# Mutating a minibinder against a MaoC-like protein

The binder covers a surface formed by an exposed β-strand and the neighbouring helices of its target, a MaoC-like domain-containing protein from Chloroflexota. All structures and binding outcomes described here are computational predictions, not measurements.

Target sequence: MPVISKEIKQKNLNAYAKASGDDNPLHLDPEFAAKTQFGGIIAHGMLTLAFVSEMMAAAHGRDWLESGGLRVRFKGAAYVGDRVDVWGNLAKEDGLSRNYSVGVRNSTSGQELITGTAGLDIKQG

Starting binder sequence: MKTEKPEASRSFPLDEPAAGLLIAAFRLFRQAFPPADLIGTEFESKTRLDPDDPNRVILTVTVR

The two are predicted to dock like this:
């Protein structure tokens, strides 16, 4: 699988908020975030999931766009300054079907942020 | 008793760049499931070719 490792930076959260429309102050306002259960700004959960889709698209191109599926659980948060690593391993191969175990780990805290599966059908060349 | 998962679907052009589909998946998810604590939730997404238009894909998102 392609290697994807990202540092969570406020500028990236700001850009993601603008592109996605998710302007929840939990991701943008340090004083607001400090008062939440998280105690500080965290990355959008869907942004870290998008890194999994990025890995799958890098590995499979158009096949991922045509048939890709994700089934994942959100398990934790990444703070500004944390590093996150996307991982994936082929778990099942049946004809043209491919199923991966995938996830996102916060390598700064050691916490898993996302775990689950990614599946697609490949085209024969 | 059956528990139906909330879900939402939308059709997109097949030539949409992968980055655009990631943003579209997020917008679809946000419209279906308002921002809240996601920890402990299970998210599903699936794309498939639109059976009525070979130049489009149908993106479906589900949350438990």
């Amino acid at each position: 699988m392609p290697v994807i490792s990202k540092e969570i930076k406020q500028k990236n959260l700001n850009a993601y908020a603008k592109a996605s429309g998710d302007d929840n102050p939990l991701h943008l306002d340090p004083e607001f975030a400090a008062k939440t259960q998280f105690g500080g700004i965290i990355a959008h959960g869907m942004l870290t999931l998008a890194f999994v889709s990025e890995m799958m698209a890098a590995a499979h191109g158009r096949d991922w766009l045509e048939s890709g599926g994700l089934r994942v659980r959100f398990k934790g948060a990444a703070y500004v300054g944390d590093r996150v690593d996307v991982w994936g391993n082929l778990a099942k191969e049946d004809g043209l079907s491919r199923n991966y175990s995938v996830g996102v780990r916060n390598s700064t805290s050691g916490q898993e942020l996302i775990t689950g599966t990614a599946g697609l059908d490949i085209k024969q060349g | 008793m059956k528990t139906e998962k909330p879900e939402a679907s939308r059709s997109f052009p097949l030539d949409e760049p992968a980055a655009g589909l990631l943003i579209a998946a997020f917008r679809l998810f946000r419209q279906a499931f308002p921002p809240a604590d996601l920890i402990g939730t299970e998210f599903e997404s699936k794309t498939r070719l639109d059976p009525d238009d070979p130049n489009r894909v149908i993106l479906t998102v589900t949350v438990r």

The second strand of the 64-residue binder pairs with the target from Gly68 to Phe74, while its first helix lies across target residues including Tyr16, Met46 and Ala50. All mutations are in the binder. Each round is compared with the working design, the best sequence up to that point.

## Round 1: Leu21Lys

Leu21, in the binder's helix, only grazes target Leu65. Versus the starting design, Leu21Lys is predicted to bind better, and it becomes the working design.

Lysine makes the same marginal contact. Elsewhere, binder Leu14 gains contact with target Leu65 and binder Ser45 gains a hydrogen bond to the backbone of target Leu70, while binder Leu22 and Phe26 lose some packing. A charged side chain may suit this little-engaged position better than a hydrophobic one.

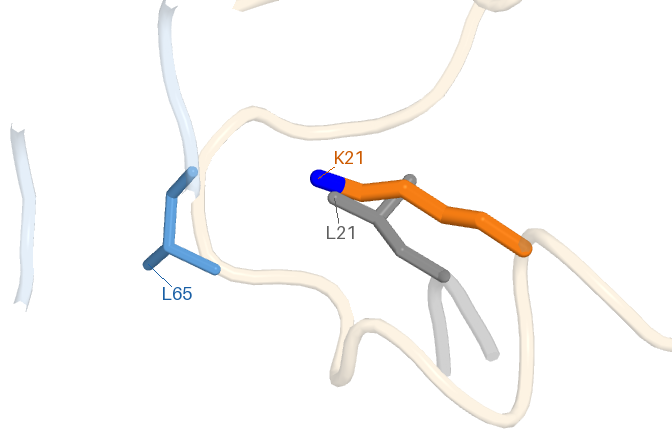
Leu21Lys beside target Leu65, with the old side chain in gray, the new one in orange and target residues in blue. Here and below, any dashes link polar atoms that lie close in one sampled model; the description keeps to bonds found in a majority of the models.

## Round 2: Ile39Leu

Ile39, in the loop before the pairing strand, rests against target Phe38, Lys75 and Gly76. Grafting Ile39Leu onto the working design improves its predicted grip, and the mutation is kept.

Leucine touches the same residues, so the contacts do not explain the gain. Moving the branch away from the backbone may let the loop settle more easily.

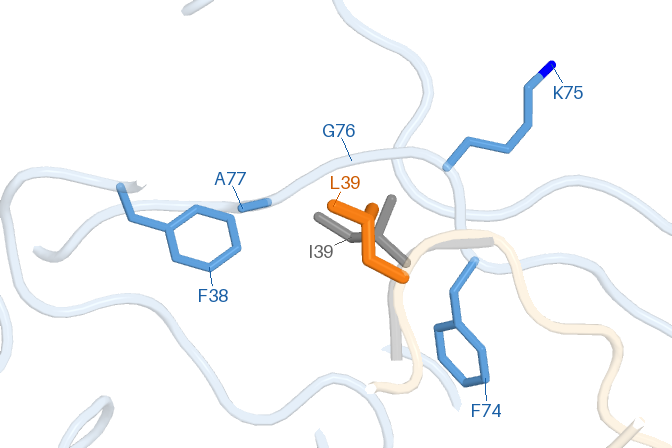
Ile39Leu with target Phe38, Phe74, Lys75, Gly76 and Ala77.

## Round 3: Ala18Leu

Ala18, in the binder's helix, lies just within reach of target Ser53, Ala57, Trp64 and Leu65. Under Ala18Leu, predicted affinity drops sharply, and alanine stays.

Leucine presses against target Ser53 and Trp64. The added contact probably represents crowding, with the larger side chain hindering the helix's approach.

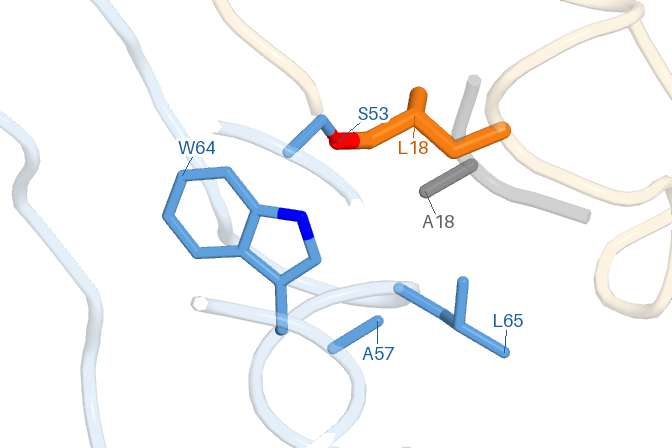
Ala18Leu with target Ser53, Ala57, Trp64 and Leu65.

## Round 4: Thr47Ala + Leu49Pro

Near the end of the pairing strand, Thr47 touches target Glu66 and Ser67 and hydrogen-bonds to the backbone of Gly68 through both its main chain and its side chain. Binder Leu49 leans on target Glu66. Versus the working design, Thr47Ala + Leu49Pro is predicted to bind better, and both mutations are carried forward.

Ala47 retains the main-chain bond and the Ser67 contact, while Pro49 only skims Glu66. Binder Lys46 gains a hydrogen bond to the backbone of target Ser67, and binder Arg30 meets target Asp22. Smaller side chains and a stiffer backbone may seat the strand end better, but neither mutation can be credited separately.

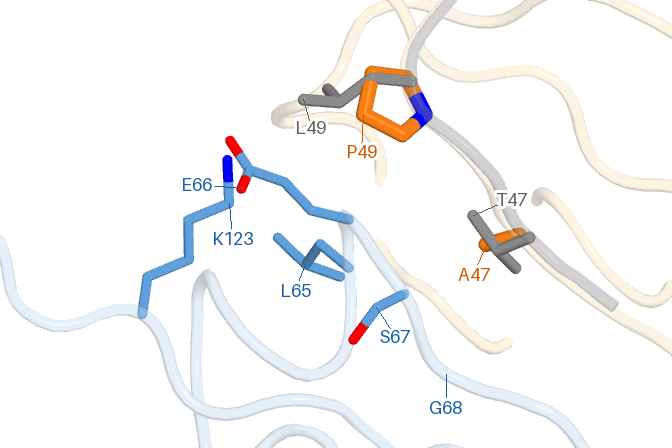
Thr47Ala + Leu49Pro with target Leu65, Glu66, Ser67 and Gly68.

## Round 5: Ser45Gly

Ser45, within the pairing strand, forms a main-chain hydrogen bond with target Leu70. Grafting Ser45Gly onto the working design greatly loosens its predicted grip, and it is discarded.

The bond survives, but on either side binder Phe43 loses its packing with target Val72 and binder Ala47 with target Ser67. Glycine is flexible and a poor strand former, so it may weaken the whole segment.

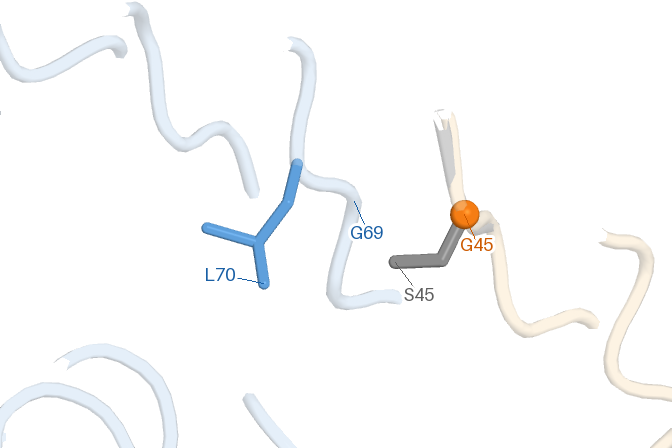
Ser45Gly with target Gly69 and Leu70.

## Round 6: Leu14Ala + Thr41Ala

Leu14, in the loop before the binder's helix, lies against target Arg62 and Leu65. Thr41, early in the pairing strand, bonds to target Phe74 through its main chain. Under Leu14Ala + Thr41Ala, computed affinity goes down, and the pair is not adopted.

Ala14 hardly reaches Arg62 or Leu65, whereas Ala41 preserves the main-chain bond. Binder Leu38 also loses contact with target Gly45. Lost packing is a plausible cause, although this round alone cannot assign it to either mutation.

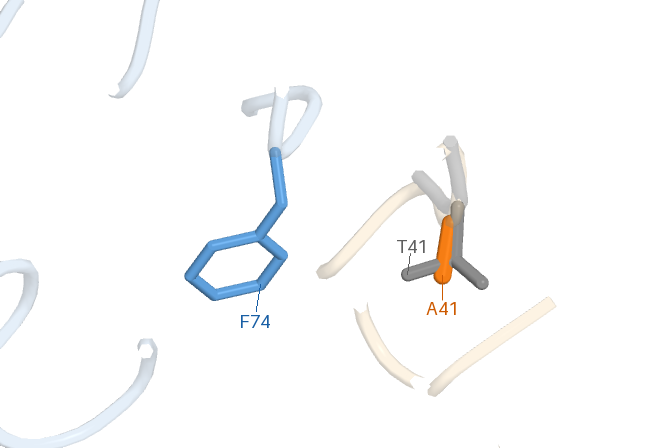
Thr41Ala with target Phe74.

## Round 7: Leu14Ala

Leu14, the loop residue against target Arg62 and Leu65, is now mutated alone. Versus the working design, Leu14Ala is predicted to bind worse, so leucine remains.

Alanine merely brushes target Arg62, Leu65 and Glu66, and new contacts from binder Lys21 and Val57 do not compensate. Leucine probably supplies useful nonpolar cover here, and its removal could account for the previous result.

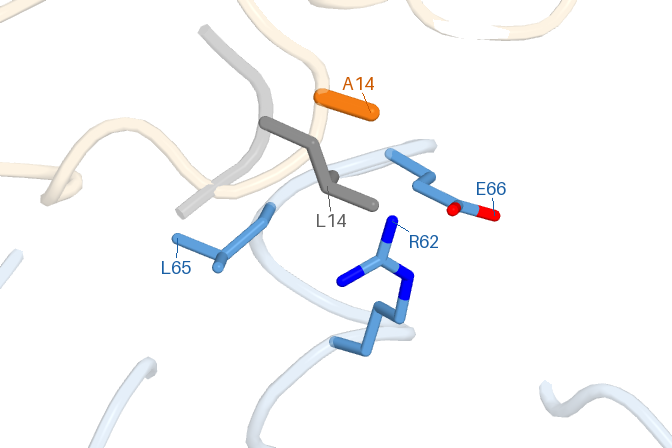
Leu14Ala with target Arg62, Leu65 and Glu66.

## Round 8: Thr41Ala

Thr41, whose contact with target Phe74 is through the main chain, is also mutated alone. Grafting Thr41Ala onto the working design leaves its predicted grip essentially unchanged, and it is not taken up here.

Alanine makes the same hydrogen bond, which suggests that the threonine side chain contributes little to the interface.

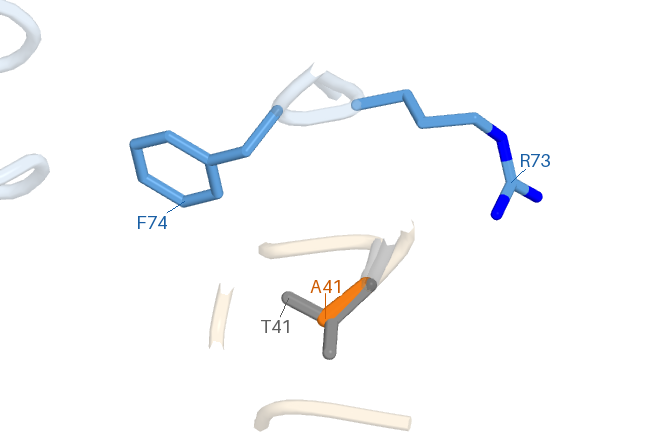
Thr41Ala with target Arg73 and Phe74.

## Round 9: Arg30Leu

Arg30, late in the binder's helix, lies against target Asp22 and forms a salt bridge with it. Under Arg30Leu, predicted affinity falls, and arginine is retained.

Leucine scarcely contacts Asp22. Being shorter and uncharged, it cannot pair with the carboxylate, which likely explains the loss.

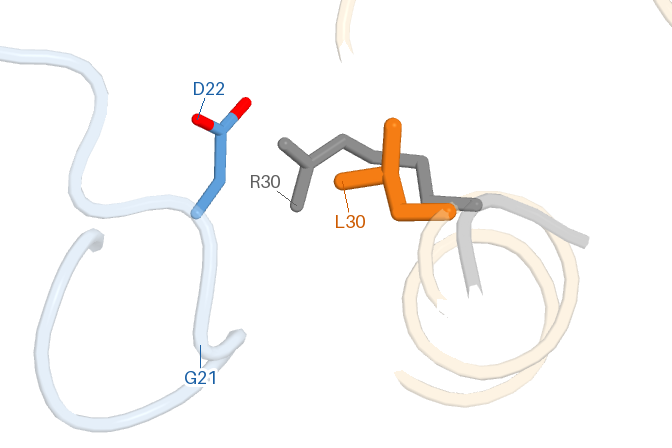
Arg30Leu with target Gly21 and Asp22.

## Round 10: Phe26Ile

Phe26, midway along the binder's helix, sits against target Met46. Versus the working design, Phe26Ile is predicted to bind much worse, and it is dropped.

Isoleucine touches both Met46 and Tyr16 of the target, but binder Leu22 loses its hold on target Met46 and Leu49. Replacing a flat ring with a β-branched side chain may shift the helix and disturb this hydrophobic cluster.

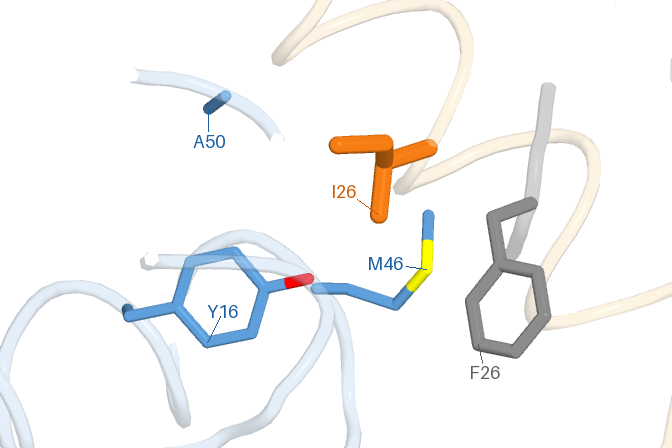
Phe26Ile with target Tyr16, Met46 and Ala50.

## Round 11: Ala19Met

Binder Ala19, early in the helix, makes faint contact with target Ala50 and Ser53. Grafting Ala19Met onto the working design markedly weakens its modelled grip, so alanine stays.

Methionine rests on target Ala50, while binder Leu22 loses contact with target Met46. As at position 18, extra bulk seems to prop the helix away from its seat.

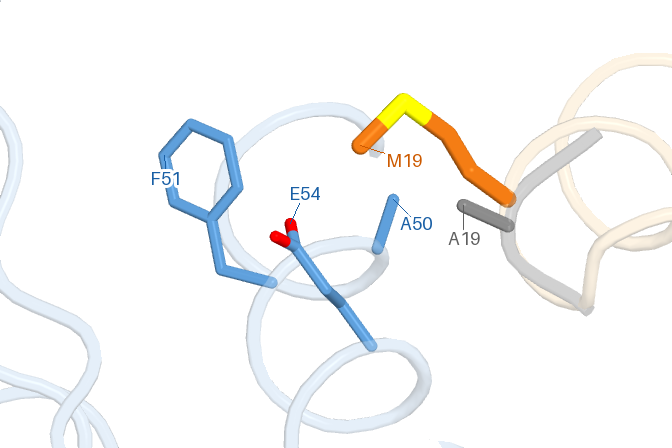
Ala19Met with target Ala50, Phe51 and Glu54.

## Round 12: Glu42Ser

Glu42, on the pairing strand, lies alongside target Arg71 in a salt bridge. Under Glu42Ser, predicted affinity holds about steady, and the working design is unchanged.

Serine gives up Arg71 and hydrogen-bonds to target Arg73, while binder Arg27 loses its bond to the backbone of target Ser20. One polar interaction may offset another, or the salt bridge may be worth little.

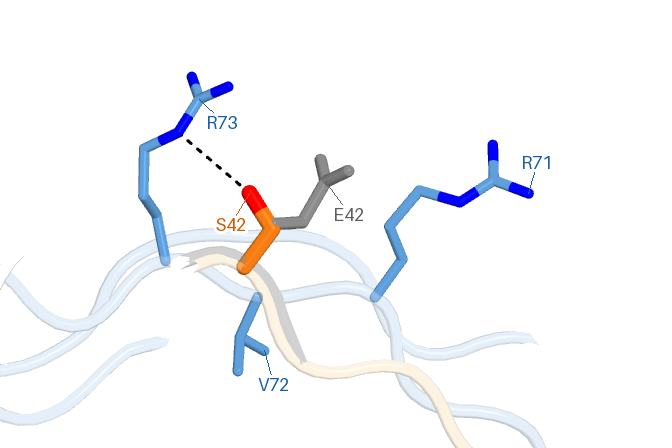
Glu42Ser with target Arg71, Val72 and Arg73.

## Round 13: Pro35Ile + Thr41Ala

Pro35, in the loop after the binder's helix, has no persistent contact with the target, and Thr41 has its main-chain bond to target Phe74. Versus the working design, Pro35Ile + Thr41Ala is predicted to bind better, and both mutations are kept.

Ile35 also stays clear of the target, and Ala41 keeps the bond, so the contacts offer no explanation. Because Thr41Ala alone was neutral in the same background, the gain probably comes from Pro35Ile or the combination, perhaps through a change in loop conformation.

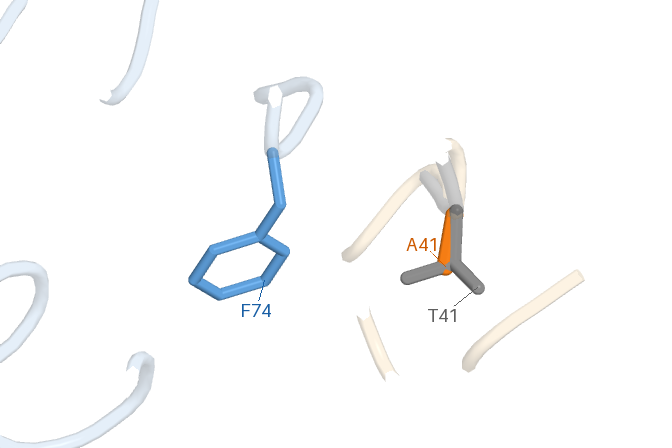
Thr41Ala with target Phe74.

## Round 14: Glu16Met + Ala19Gly

Glu16, just before the binder's helix, grazes target Leu65, and binder Ala19 now rests against target Glu54. Grafting Glu16Met + Ala19Gly onto the working design makes little difference to its predicted grip, and neither is kept.

Met16 has no lasting target contact, while the backbone of Gly19 hydrogen-bonds to Glu54. Binder Ala18, Leu22 and Pro49 gain packing. A closer approach may be offset by glycine's weak helix propensity, though the mutations' effects cannot be separated.

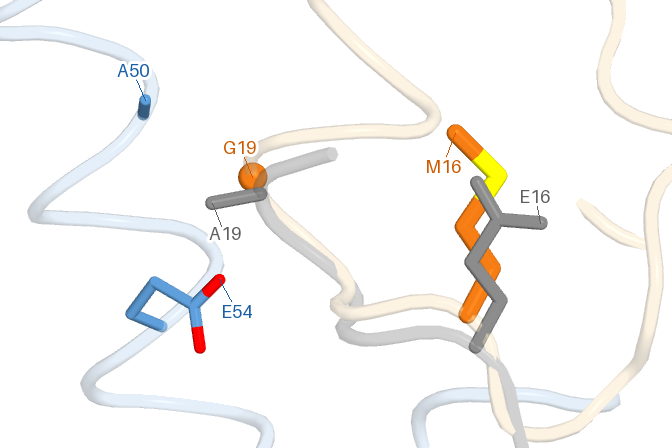
Glu16Met + Ala19Gly with target Ala50 and Glu54.

## Round 15: Ala19Gly + Gly20Ala

In the binder's helix, Ala19 contacts target Glu54, while Gly20 has no regular partner on the target. Under Ala19Gly + Gly20Ala, computed affinity stays about level, and the pair is set aside.

The backbones of binder Ala18 and Gly19 both hydrogen-bond to Glu54, which Ala20 just reaches. Position 19 appears to accommodate either small residue, at least in these combinations.

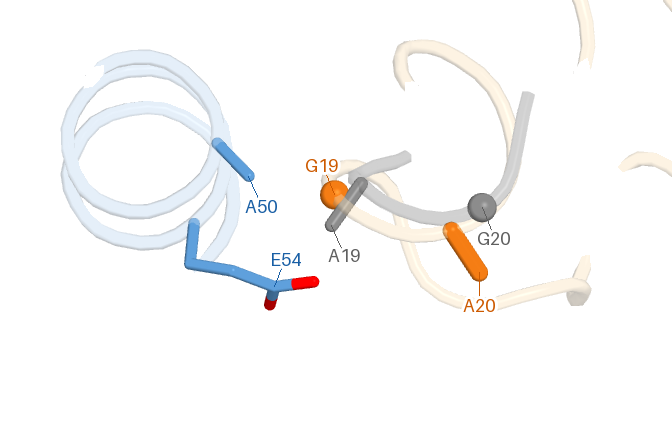
Ala19Gly + Gly20Ala with target Ala50 and Glu54.

## Round 16: Ser45Leu

Ser45 is the strand residue whose main chain pairs with target Leu70. Versus the working design, Ser45Leu is predicted to bind far worse, and serine remains.

Leucine keeps the hydrogen bond and adds side-chain contact with Leu70. However, binder Leu22 parts from target Met46 and Leu49, and binder Leu38 from target Met46. Taken with the glycine result, this suggests that the site needs a side chain, but one small enough not to displace the helix.

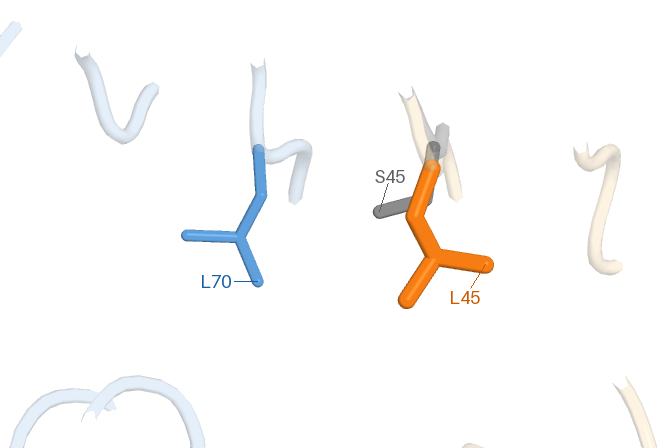
Ser45Leu with target Leu70.

## Round 17: Ala32Lys + Ala36Ser

Neither Ala32, at the end of the binder's helix, nor Ala36, in the following loop, is in sustained contact with the target. Grafting Ala32Lys + Ala36Ser onto the working design leaves its predicted grip much the same, and they are not adopted.

Lys32 remains off the interface and Ser36 only brushes target Asn24, consistent with peripheral positions that tolerate polar residues.

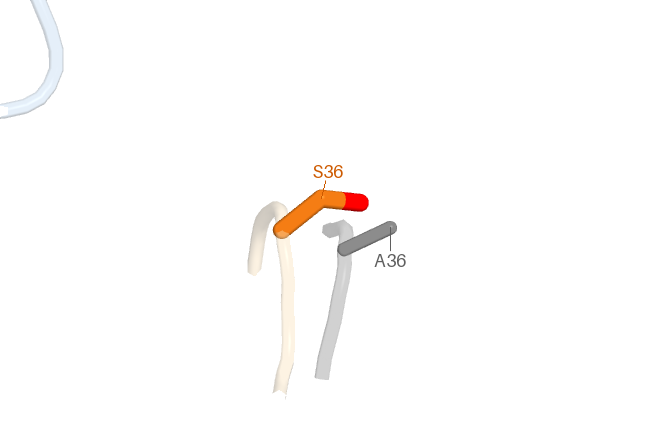
Ala36Ser, with no target residue close enough to be drawn.

## The final design

The best design overall is that of round 13, carrying Leu21Lys + Pro35Ile + Ile39Leu + Thr41Ala + Thr47Ala + Leu49Pro. It is predicted to bind far better than the starting design, and its interface is modelled with confidence.

Final binder sequence: MKTEKPEASRSFPLDEPAAGKLIAAFRLFRQAFPIADLLGAEFESKARPDPDDPNRVILTVTVR

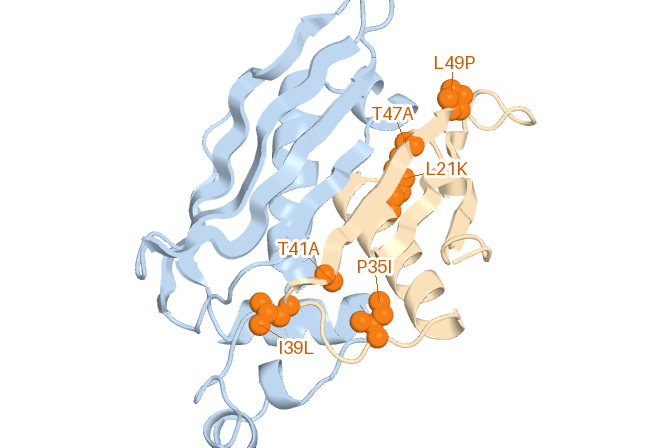
The final complex, with the target in pale blue, the binder in pale orange and side chains that differ from the start as orange spheres.

## What this target wants from a binder

The predictions favor a strand that pairs with target Gly68, Leu70, Val72 and Phe74, here through the main chain of binder positions 47, 45, 43, 41 and 40. Serine is preferred at 45, while 41 accepts threonine or alanine and 42 accepts glutamate or serine. Ala47 with Pro49 is favored as a pair.

Beside the strand, binder Leu22, Phe26, Leu38 and Phe43 form a hydrophobic cluster around target Met46, with the aromatic ring strongly preferred to isoleucine at 26. Of these, only position 26 was mutated. At the margins, the predictions favor leucine at binder positions 14 and 39, lysine at 21, and arginine at 30 to meet target Asp22. Isoleucine at 35, tested only with Ala41, seems to help indirectly.

The changes to avoid, by these predictions, are bulky side chains at binder positions 18, 19 and 45, glycine at 45, and loss of Leu14, Phe26 or Arg30. A new local contact tends not to pay when it comes at the expense of packing around target Met46.